# Editing a nanobody against an acidic, helical patch of peptidase M15

How do you bind a surface that mixes carboxylates with greasy side chains? Acids pulled away from water need hydrogen bonds or countercharges, while neighbouring phenylalanines and valines suit nonpolar partners. That is the problem posed by this mostly helical site on a bacterial peptidase M15.

Target sequence: MATRISEHFLREEFACNHCGELPYDPPRQLLEILEDLRAEFDSPVIITSGYRCPIHNRNVGGVKHSRHLEGDAADVKVKGVDPHDVYVFLDQRVGSLGGVGKYNSFTHVDTRGARARW

Starting nanobody: QVQLVESGGGLVQAGGSLRLSCAASGITLSGANMGWYRQAPGKERELVAGISLVVGITYYADSVKGRFTISRDNAKNTVYLQMNSLKPEDTAVYYCAAREGLRDRRKYWGQGTQVTVSS

Modelled complex:
């Protein structure tokens, strides 16, 4: 069932890739950040990983205290935009609200409530 | 009153080049998210290239990377799209669009300019 939780995002996009569960909707703060990202590049934002159940987090090599386990994180791509440029925007937009991580093919963002960068 | 006026479209052979222009009035392009979009018959409008607002970088659809270049002349309040190595699949109506701010401002569109690439 497709449930719209913000202008451009469906609830199902954040469900665990392994079990399909999503215990709670993503925080509104995370959704606002993702909608701003969508607007900055005016291009679809692809959620490559949202919530991870414990099994899935372990299977993908996630750390024990991954924010994906808490449901306030997303790994994202923007169609046609280099992950580095996505990182630069998210670094500025997120500030002290959470973590932003740079990877070769995606960017991690979360709303952990404290600045973290990698 | 915001107006975006595209120009520079036309008929060109495959492998050729065209330069599109979008002249703006009623909006200052240095404070706007600017982009070029295209729509072929029977297809959805798609992003071609843009200049982002917050970080101020250029970005491109995968299908045009390395061939198309977006640029801006703030003094002329004009944005350009240089299209090189054109292919028949680039045939479309090309639209300029602008938005002041990220999400809670209206997006403005030009009327479009036809680009036709013959094989």
């Amino acid at each position: 069932m497709a449930t719209r939780i913000s202008e451009h995002f469906l609830r199902e996009e954040f469900a665990c890739n392994h079990c399909g569960e999503l215990p709670y909707d993503p925080p509104r703060q995370l959704l606002e950040i993702l909608e701003d990202l969508r607007a900055e590049f005016d291009s679809p934002v692809i959620i490559t990983s949202g919530y991870r159940c414990p099994i899935h987090n372990r299977n993908v090599g996630g750390v024990k205290h991954s924010r994906h386990l808490e449901g306030d994180a997303a790994d994202v791509k923007v169609k046609g935009v280099d992950p580095h440029d996505v990182y630069v925007f998210l670094d500025q937009r997120v500030g002290s609200l959470g973590g932003v991580g740079k990877y070769n093919s995606f960017t991690h963002v979360d709303t952990r409530g404290a600045r973290a960068r990698w | 009153q915001v107006q975006l006026v595209e120009s520079g479209g036309g008929l060109v052979q495959a492998g050729g080049s065209l330069r599109l222009s979008c002249a703006a009035s009623g909006i200052t392009l240095s404070g706007a998210n600017m982009g070029w979009y295209r729509q072929a018959p029977g297809k959805e409008r798609e992003l071609v290239a843009g200049i982002s607002l917050v970080v101020g970088i250029t970005y491109y659809a995968d299908s045009v990377k390395g061939r198309f270049t977006i640029s801006r002349d703030n003094a002329k309040n004009t944005v350009y799209l240089q299209m090189n190595s054109l292919k028949p699949e680039d045939t479309a109506v090309y639209y300029c669009a602008a938005r002041e701010g990220l999400r809670d401002r209206r997006k403005y569109w030009g009327q479009g300019t036809q680009v036709t690439v013959s094989s």

All structures and binding effects here are computed, not measured. Numbering runs sequentially along each chain, without an antibody scheme. Every edit is on the binder, and each mutant is built on and compared with the running best, initially the starting nanobody.

## Asn33→Arg

Asn33, in CDR1, hydrogen-bonds to the target backbone at Ala39 and Glu40. The predicted effect of arginine on binding is detrimental. No reliable pose emerges, perhaps because the long, charged side chain cannot fit so close to that backbone.

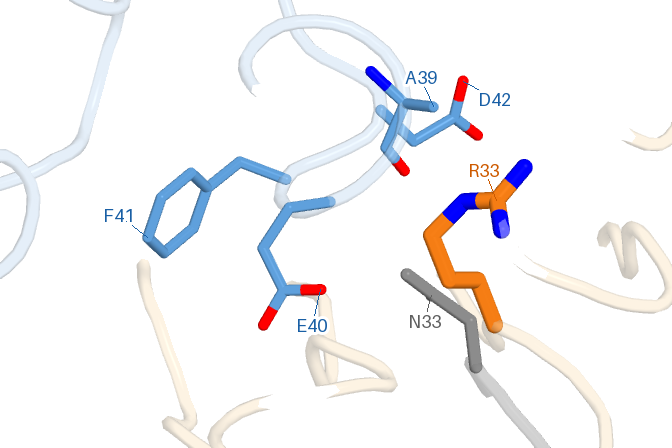
Asn33→Arg near target Ala39, Glu40, Phe41 and Asp42, with the old side chain gray, the new one orange and target residues blue. Only one of the repeated predictions is pictured each time, with dashes for its possible hydrogen bonds; the description keeps to bonds found in a majority of the models.

## Tyr59→Trp

Tyr59, in CDR2, rests against target Phe41 and hydrogen-bonds to its backbone. With tryptophan, predicted affinity decreases relative to the running best. The binder's placement becomes uncertain, suggesting the indole is too bulky here.

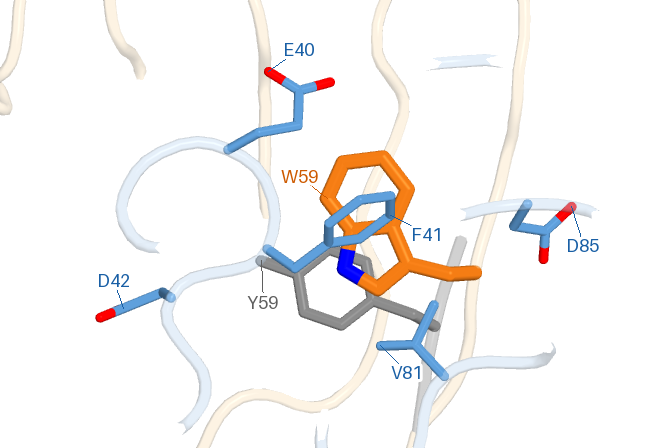
Tyr59→Trp near target Phe41, Val81 and Asp85.

## Val54→Ile

Val54, in CDR2, touches target Glu40 and Phe89, and its backbone hydrogen-bonds to Glu40. Under isoleucine, the interaction is expected to be disfavoured. No convincing complex forms, so even one extra carbon may crowd this spot.

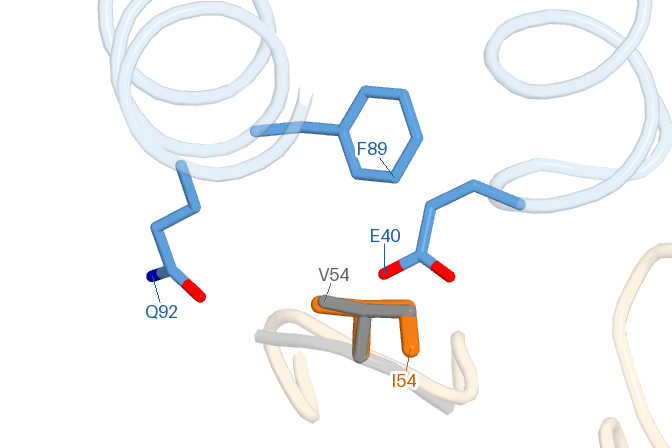
Val54→Ile near target Glu40, Phe89 and Gln92.

## Asn33→Gln

This edit lengthens the amide that bonds to the backbone of target Ala39 and Glu40. The computed effect is favorable, and Gln33 enters the running best. It trades those bonds for packing against target Phe41 and Asp42, while binder Leu53 gains a backbone-to-backbone bond with Glu40. A neutral amide may offer useful reach without arginine's bulk and charge.

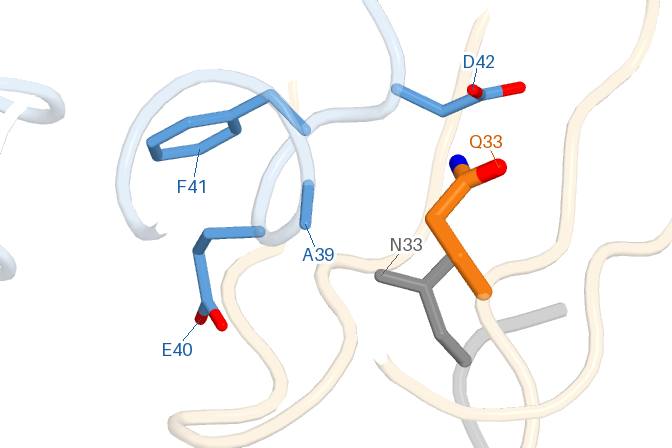
Asn33→Gln near target Ala39, Glu40, Phe41 and Asp42.

## Val55→Lys + Tyr59→Met

In CDR2, Val55 touches target Glu40 and Phe89, with a backbone bond to Glu40, while Tyr59 now contacts target Val81 as well as Phe41. Predicted affinity drops sharply, and the pose is unresolved. A charge beside Phe89 could be costly, but neither edit is isolated.

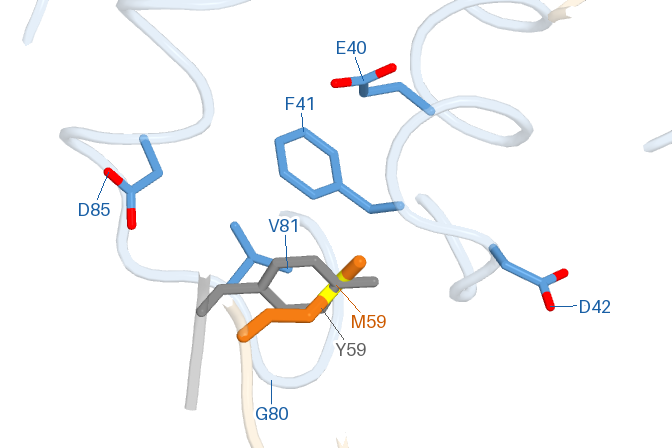
The Tyr59→Met edit near target Phe41, Gly80 and Val81.

## Ile57→Val

Ile57, in CDR2, lies against target Phe41, Asp85 and Val88. With valine, the interaction is predicted to be essentially unaffected, and Ile57 stays. The shorter side chain loses Val88, but binder Val55 picks up that contact, which may compensate.

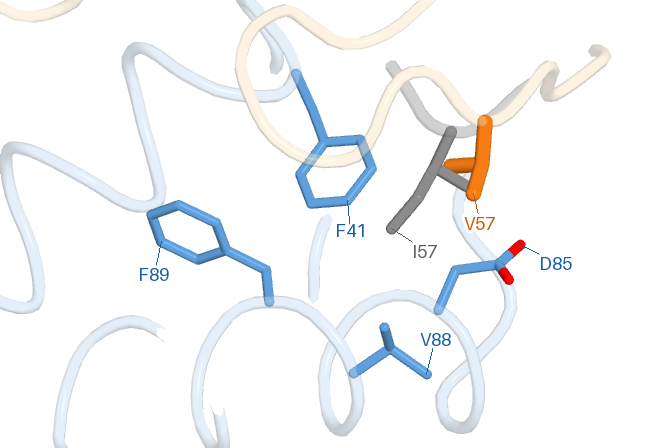
Ile57→Val near target Phe41, Asp85 and Val88.

## Leu102→Ser

Leu102, in CDR3, sits against target Ala39. The modelled effect of serine is strongly detrimental, leaving no dependable pose. A small hydroxyl side chain probably cannot replace leucine's nonpolar cover over the helix.

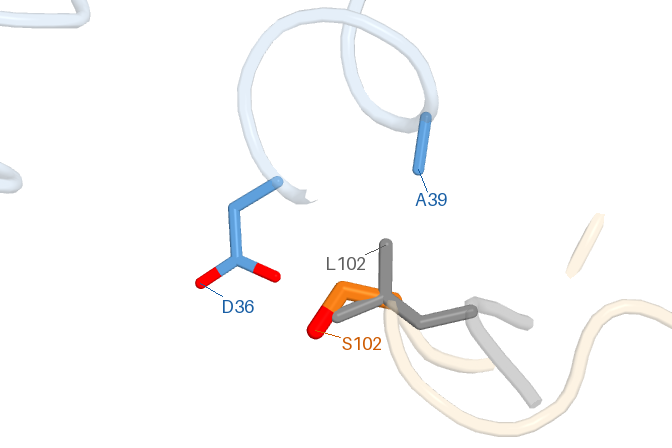
Leu102→Ser near target Asp36 and Ala39.

## Arg99→Trp

Arg99, in CDR3, lies against target Asp42 and forms a salt bridge with it. Predicted affinity falls far below the running best. The complex is poorly defined, plausibly because a rigid, uncharged ring replaces the acid's countercharge.

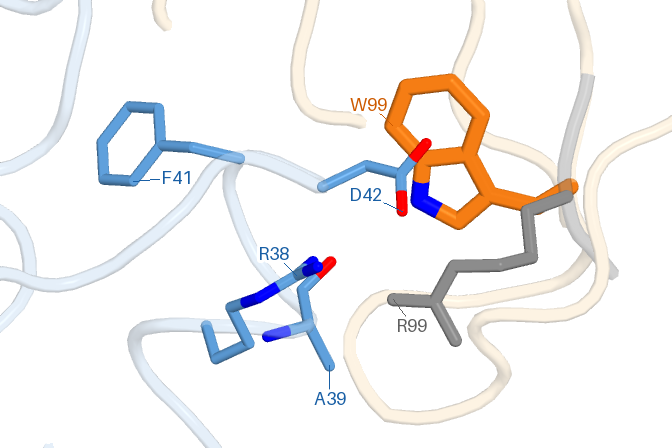
Arg99→Trp, laid onto the earlier design's pose, near target Ala39, Phe41 and Asp42.

## Tyr59→Asp

The tyrosine being replaced covers target Phe41 and Val81 and bonds to Phe41's backbone. Under aspartate, the interaction is expected to be heavily disfavoured. No trustworthy pose appears. A carboxylate probably suits neither these nonpolar neighbours nor the acids around them.

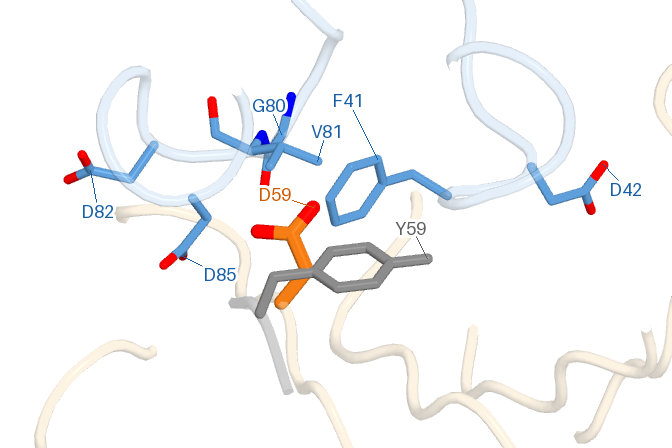
Tyr59→Asp, laid onto the earlier design's pose, near target Phe41, Val81, Asp82 and Asp85.

## Met34→Thr

Met34, in CDR1, has no persistent contact with the target. The predicted effect of threonine is favorable, and Thr34 is carried forward. It makes no lasting contact either, so the contacts don't explain the gain.

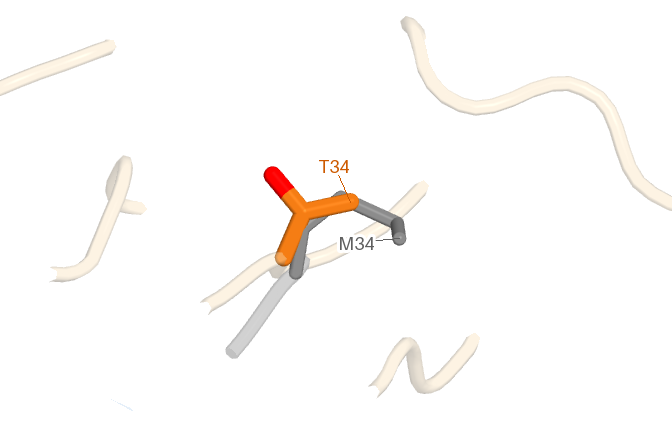
Met34→Thr, with no target residue close enough to draw.

## Tyr59→Asn + Lys107→Arg

Tyr59 contacts target Phe41 and Val81, while Lys107, in CDR3, pairs with target Asp42. Computed affinity decreases relative to the running best. The pose shifts, with Arg107 keeping the salt bridge and Asn59 keeping the bond to Phe41's backbone but no longer packing against that residue. The lost packing may matter, though either edit could be responsible.

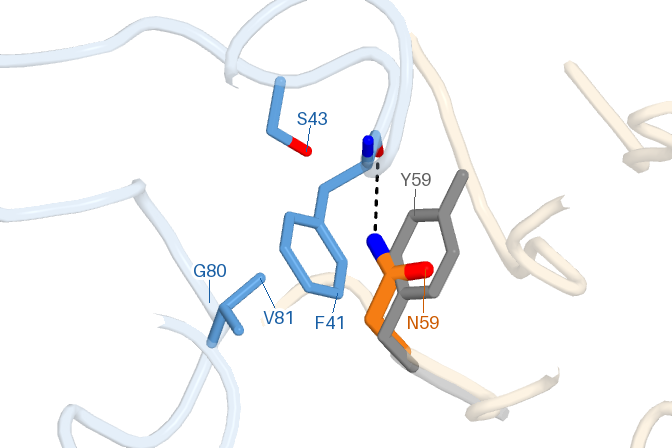
The Tyr59→Asn edit near target Phe41, Gly80 and Val81, with the old binder laid onto the new pose.

## Ser52→Arg

Ser52, in CDR2, hydrogen-bonds to target Glu40 and nestles against it and Phe41. With arginine, the interaction is predicted to be strongly disfavoured, and no stable placement is found. Pairing with glutamate looks attractive on paper, but there is probably room only for a small donor.

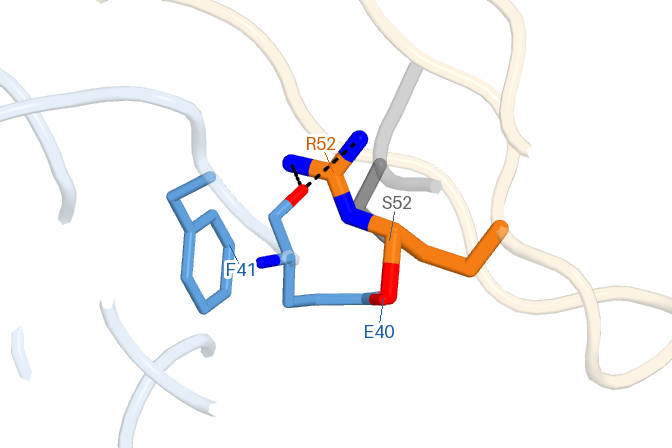
Ser52→Arg near target Glu40 and Phe41.

## Asp104→Asn

Asp104, in CDR3, makes no sustained target contact. The computed effect of asparagine is about neutral, so Asp104 remains. Asn104 also stays clear of the target, suggesting this charge matters little even opposite an acidic site.

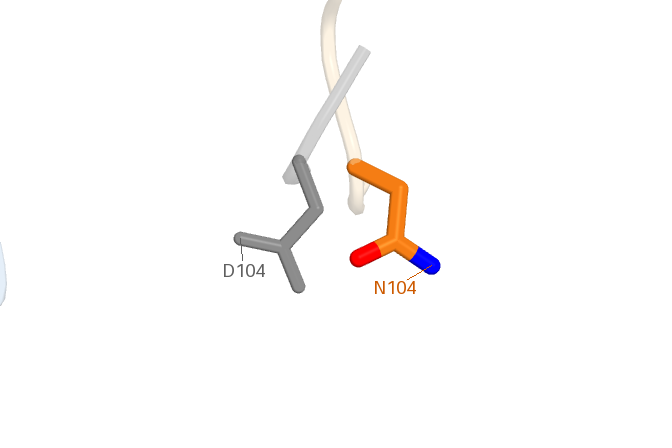
Asp104→Asn, with the old binder laid onto the new pose and no target residue close enough to draw.

## Thr58→Ala + Tyr59→Val

In CDR2, Thr58 only grazes target Asp85, while Tyr59 covers target Phe41 and Val81 and bonds to Phe41's backbone. Predicted affinity increases, and both edits join the running best. Ala58 has no regular contact, and Val59 keeps the packing without the hydrogen bond.

The pose shifts: binder Gln33 now bonds to the backbone of target Ala39 and Glu40, and framework Tyr37 bonds to target Asp42. Those bonds also appear with Tyr59→Asn + Lys107→Arg, so they cannot be the whole explanation. Compact nonpolar packing at 59 may help, but the credit belongs to the pair.

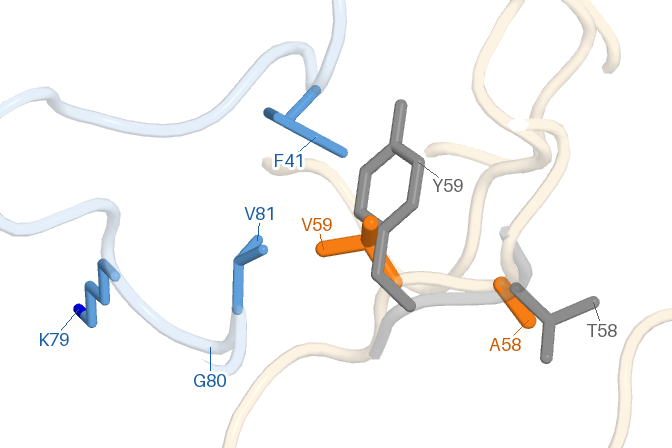
Thr58→Ala + Tyr59→Val near target Phe41, Lys79, Gly80 and Val81, with the old binder laid onto the new pose.

## Leu102→Ile

Leu102 now spans target Asp36, Ala39, Glu40 and Phe89. Under isoleucine, the interaction is expected to be disfavoured. Ile102 misses Phe89, and although binder Arg105 gains salt bridges to target Glu7 and Asp36, binder Arg103 ends up near the like-charged target Arg93. Leucine's shape seems to matter as well as its greasiness.

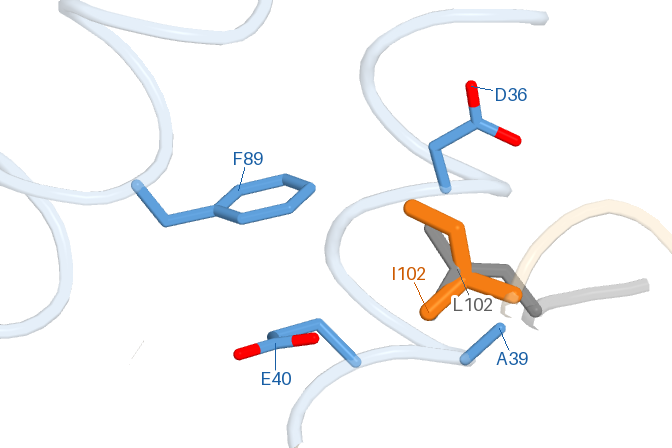
Leu102→Ile near target Asp36, Ala39, Glu40 and Phe89.

## Leu102→Met + Arg103→Lys

Leu102 bridges target Asp36, Ala39, Glu40 and Phe89. Its neighbour Arg103 forms salt bridges with target Glu32 and Asp36 and lies along Glu35 and Ala39. The predicted effect of the pair is detrimental. Met102 retains only Asp36, and Lys103 holds no steady contact. Lysine may lack the guanidinium's ability to span neighbouring acids, though methionine could share the blame.

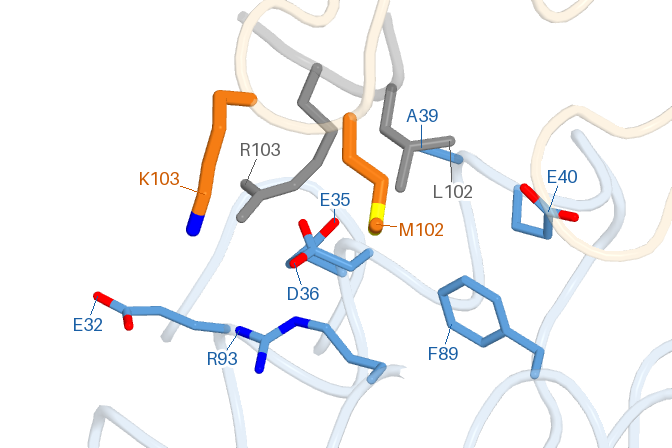
Leu102→Met + Arg103→Lys near target Glu32, Asp36, Ala39 and Phe89.

## Leu53→Asn

Leu53, in CDR2, hydrogen-bonds to target Glu40 through its backbone. With asparagine, modelled affinity decreases steeply. That bond survives, but binder Gln33 loses its bonds to the target backbone and framework Leu47 leaves target Asp42. Leucine may help position the loops, although the contacts don't show how.

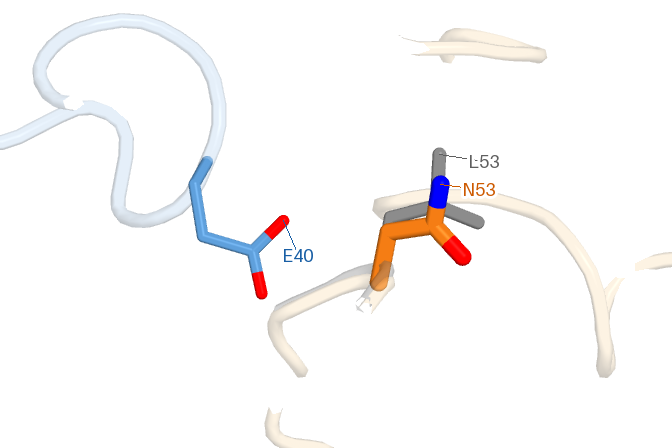
Leu53→Asn near target Glu40.

## The overall best and what the target wants

The best design carries Asn33→Gln + Met34→Thr + Thr58→Ala + Tyr59→Val. It is predicted to bind far better than the start, with a confidently modelled interface.

Final nanobody: QVQLVESGGGLVQAGGSLRLSCAASGITLSGAQTGWYRQAPGKERELVAGISLVVGIAVYADSVKGRFTISRDNAKNTVYLQMNSLKPEDTAVYYCAAREGLRDRRKYWGQGTQVTVSS

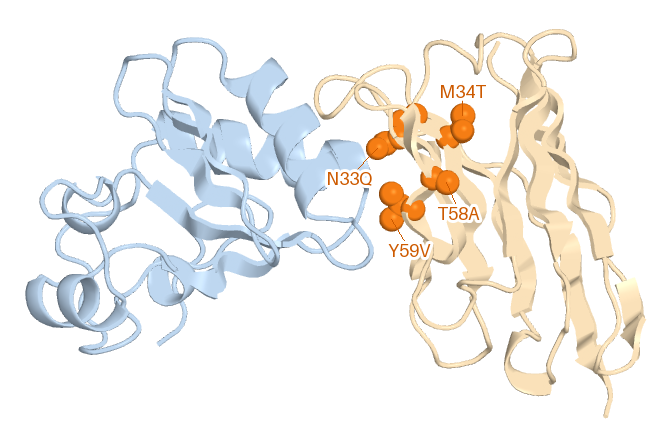
The whole final complex, with the target pale blue, the binder pale orange and side chains that differ from the start as orange spheres.

The predictions favor surrounding target Glu40 with hydrogen bonds from a small Ser52 and the backbone of binder residues 53 to 55, with leucine kept at 53. A neutral glutamine at 33 suits the target backbone alongside. The target's nonpolar patch of Phe41, Val81, Val88 and Phe89 takes compact aliphatic residues: valine at 54 and 55, isoleucine or valine at 57, and valine at 59, tested only together with Ala58. Thr34 is also favored, for reasons unexplained.

In CDR3, the predictions favor leucine at 102 to cover the helix and reach target Phe89, arginine at 103 for target Glu32 and Asp36, and keeping Arg99 and Lys107 near target Asp42. They argue against arginine at 33 or 52, extra bulk at 54 or 59, an acid at 59, tryptophan at 99, and polar replacements for Leu53 or Leu102. Positive charge appears useful on this acidic site only where it has room to reach a carboxylate.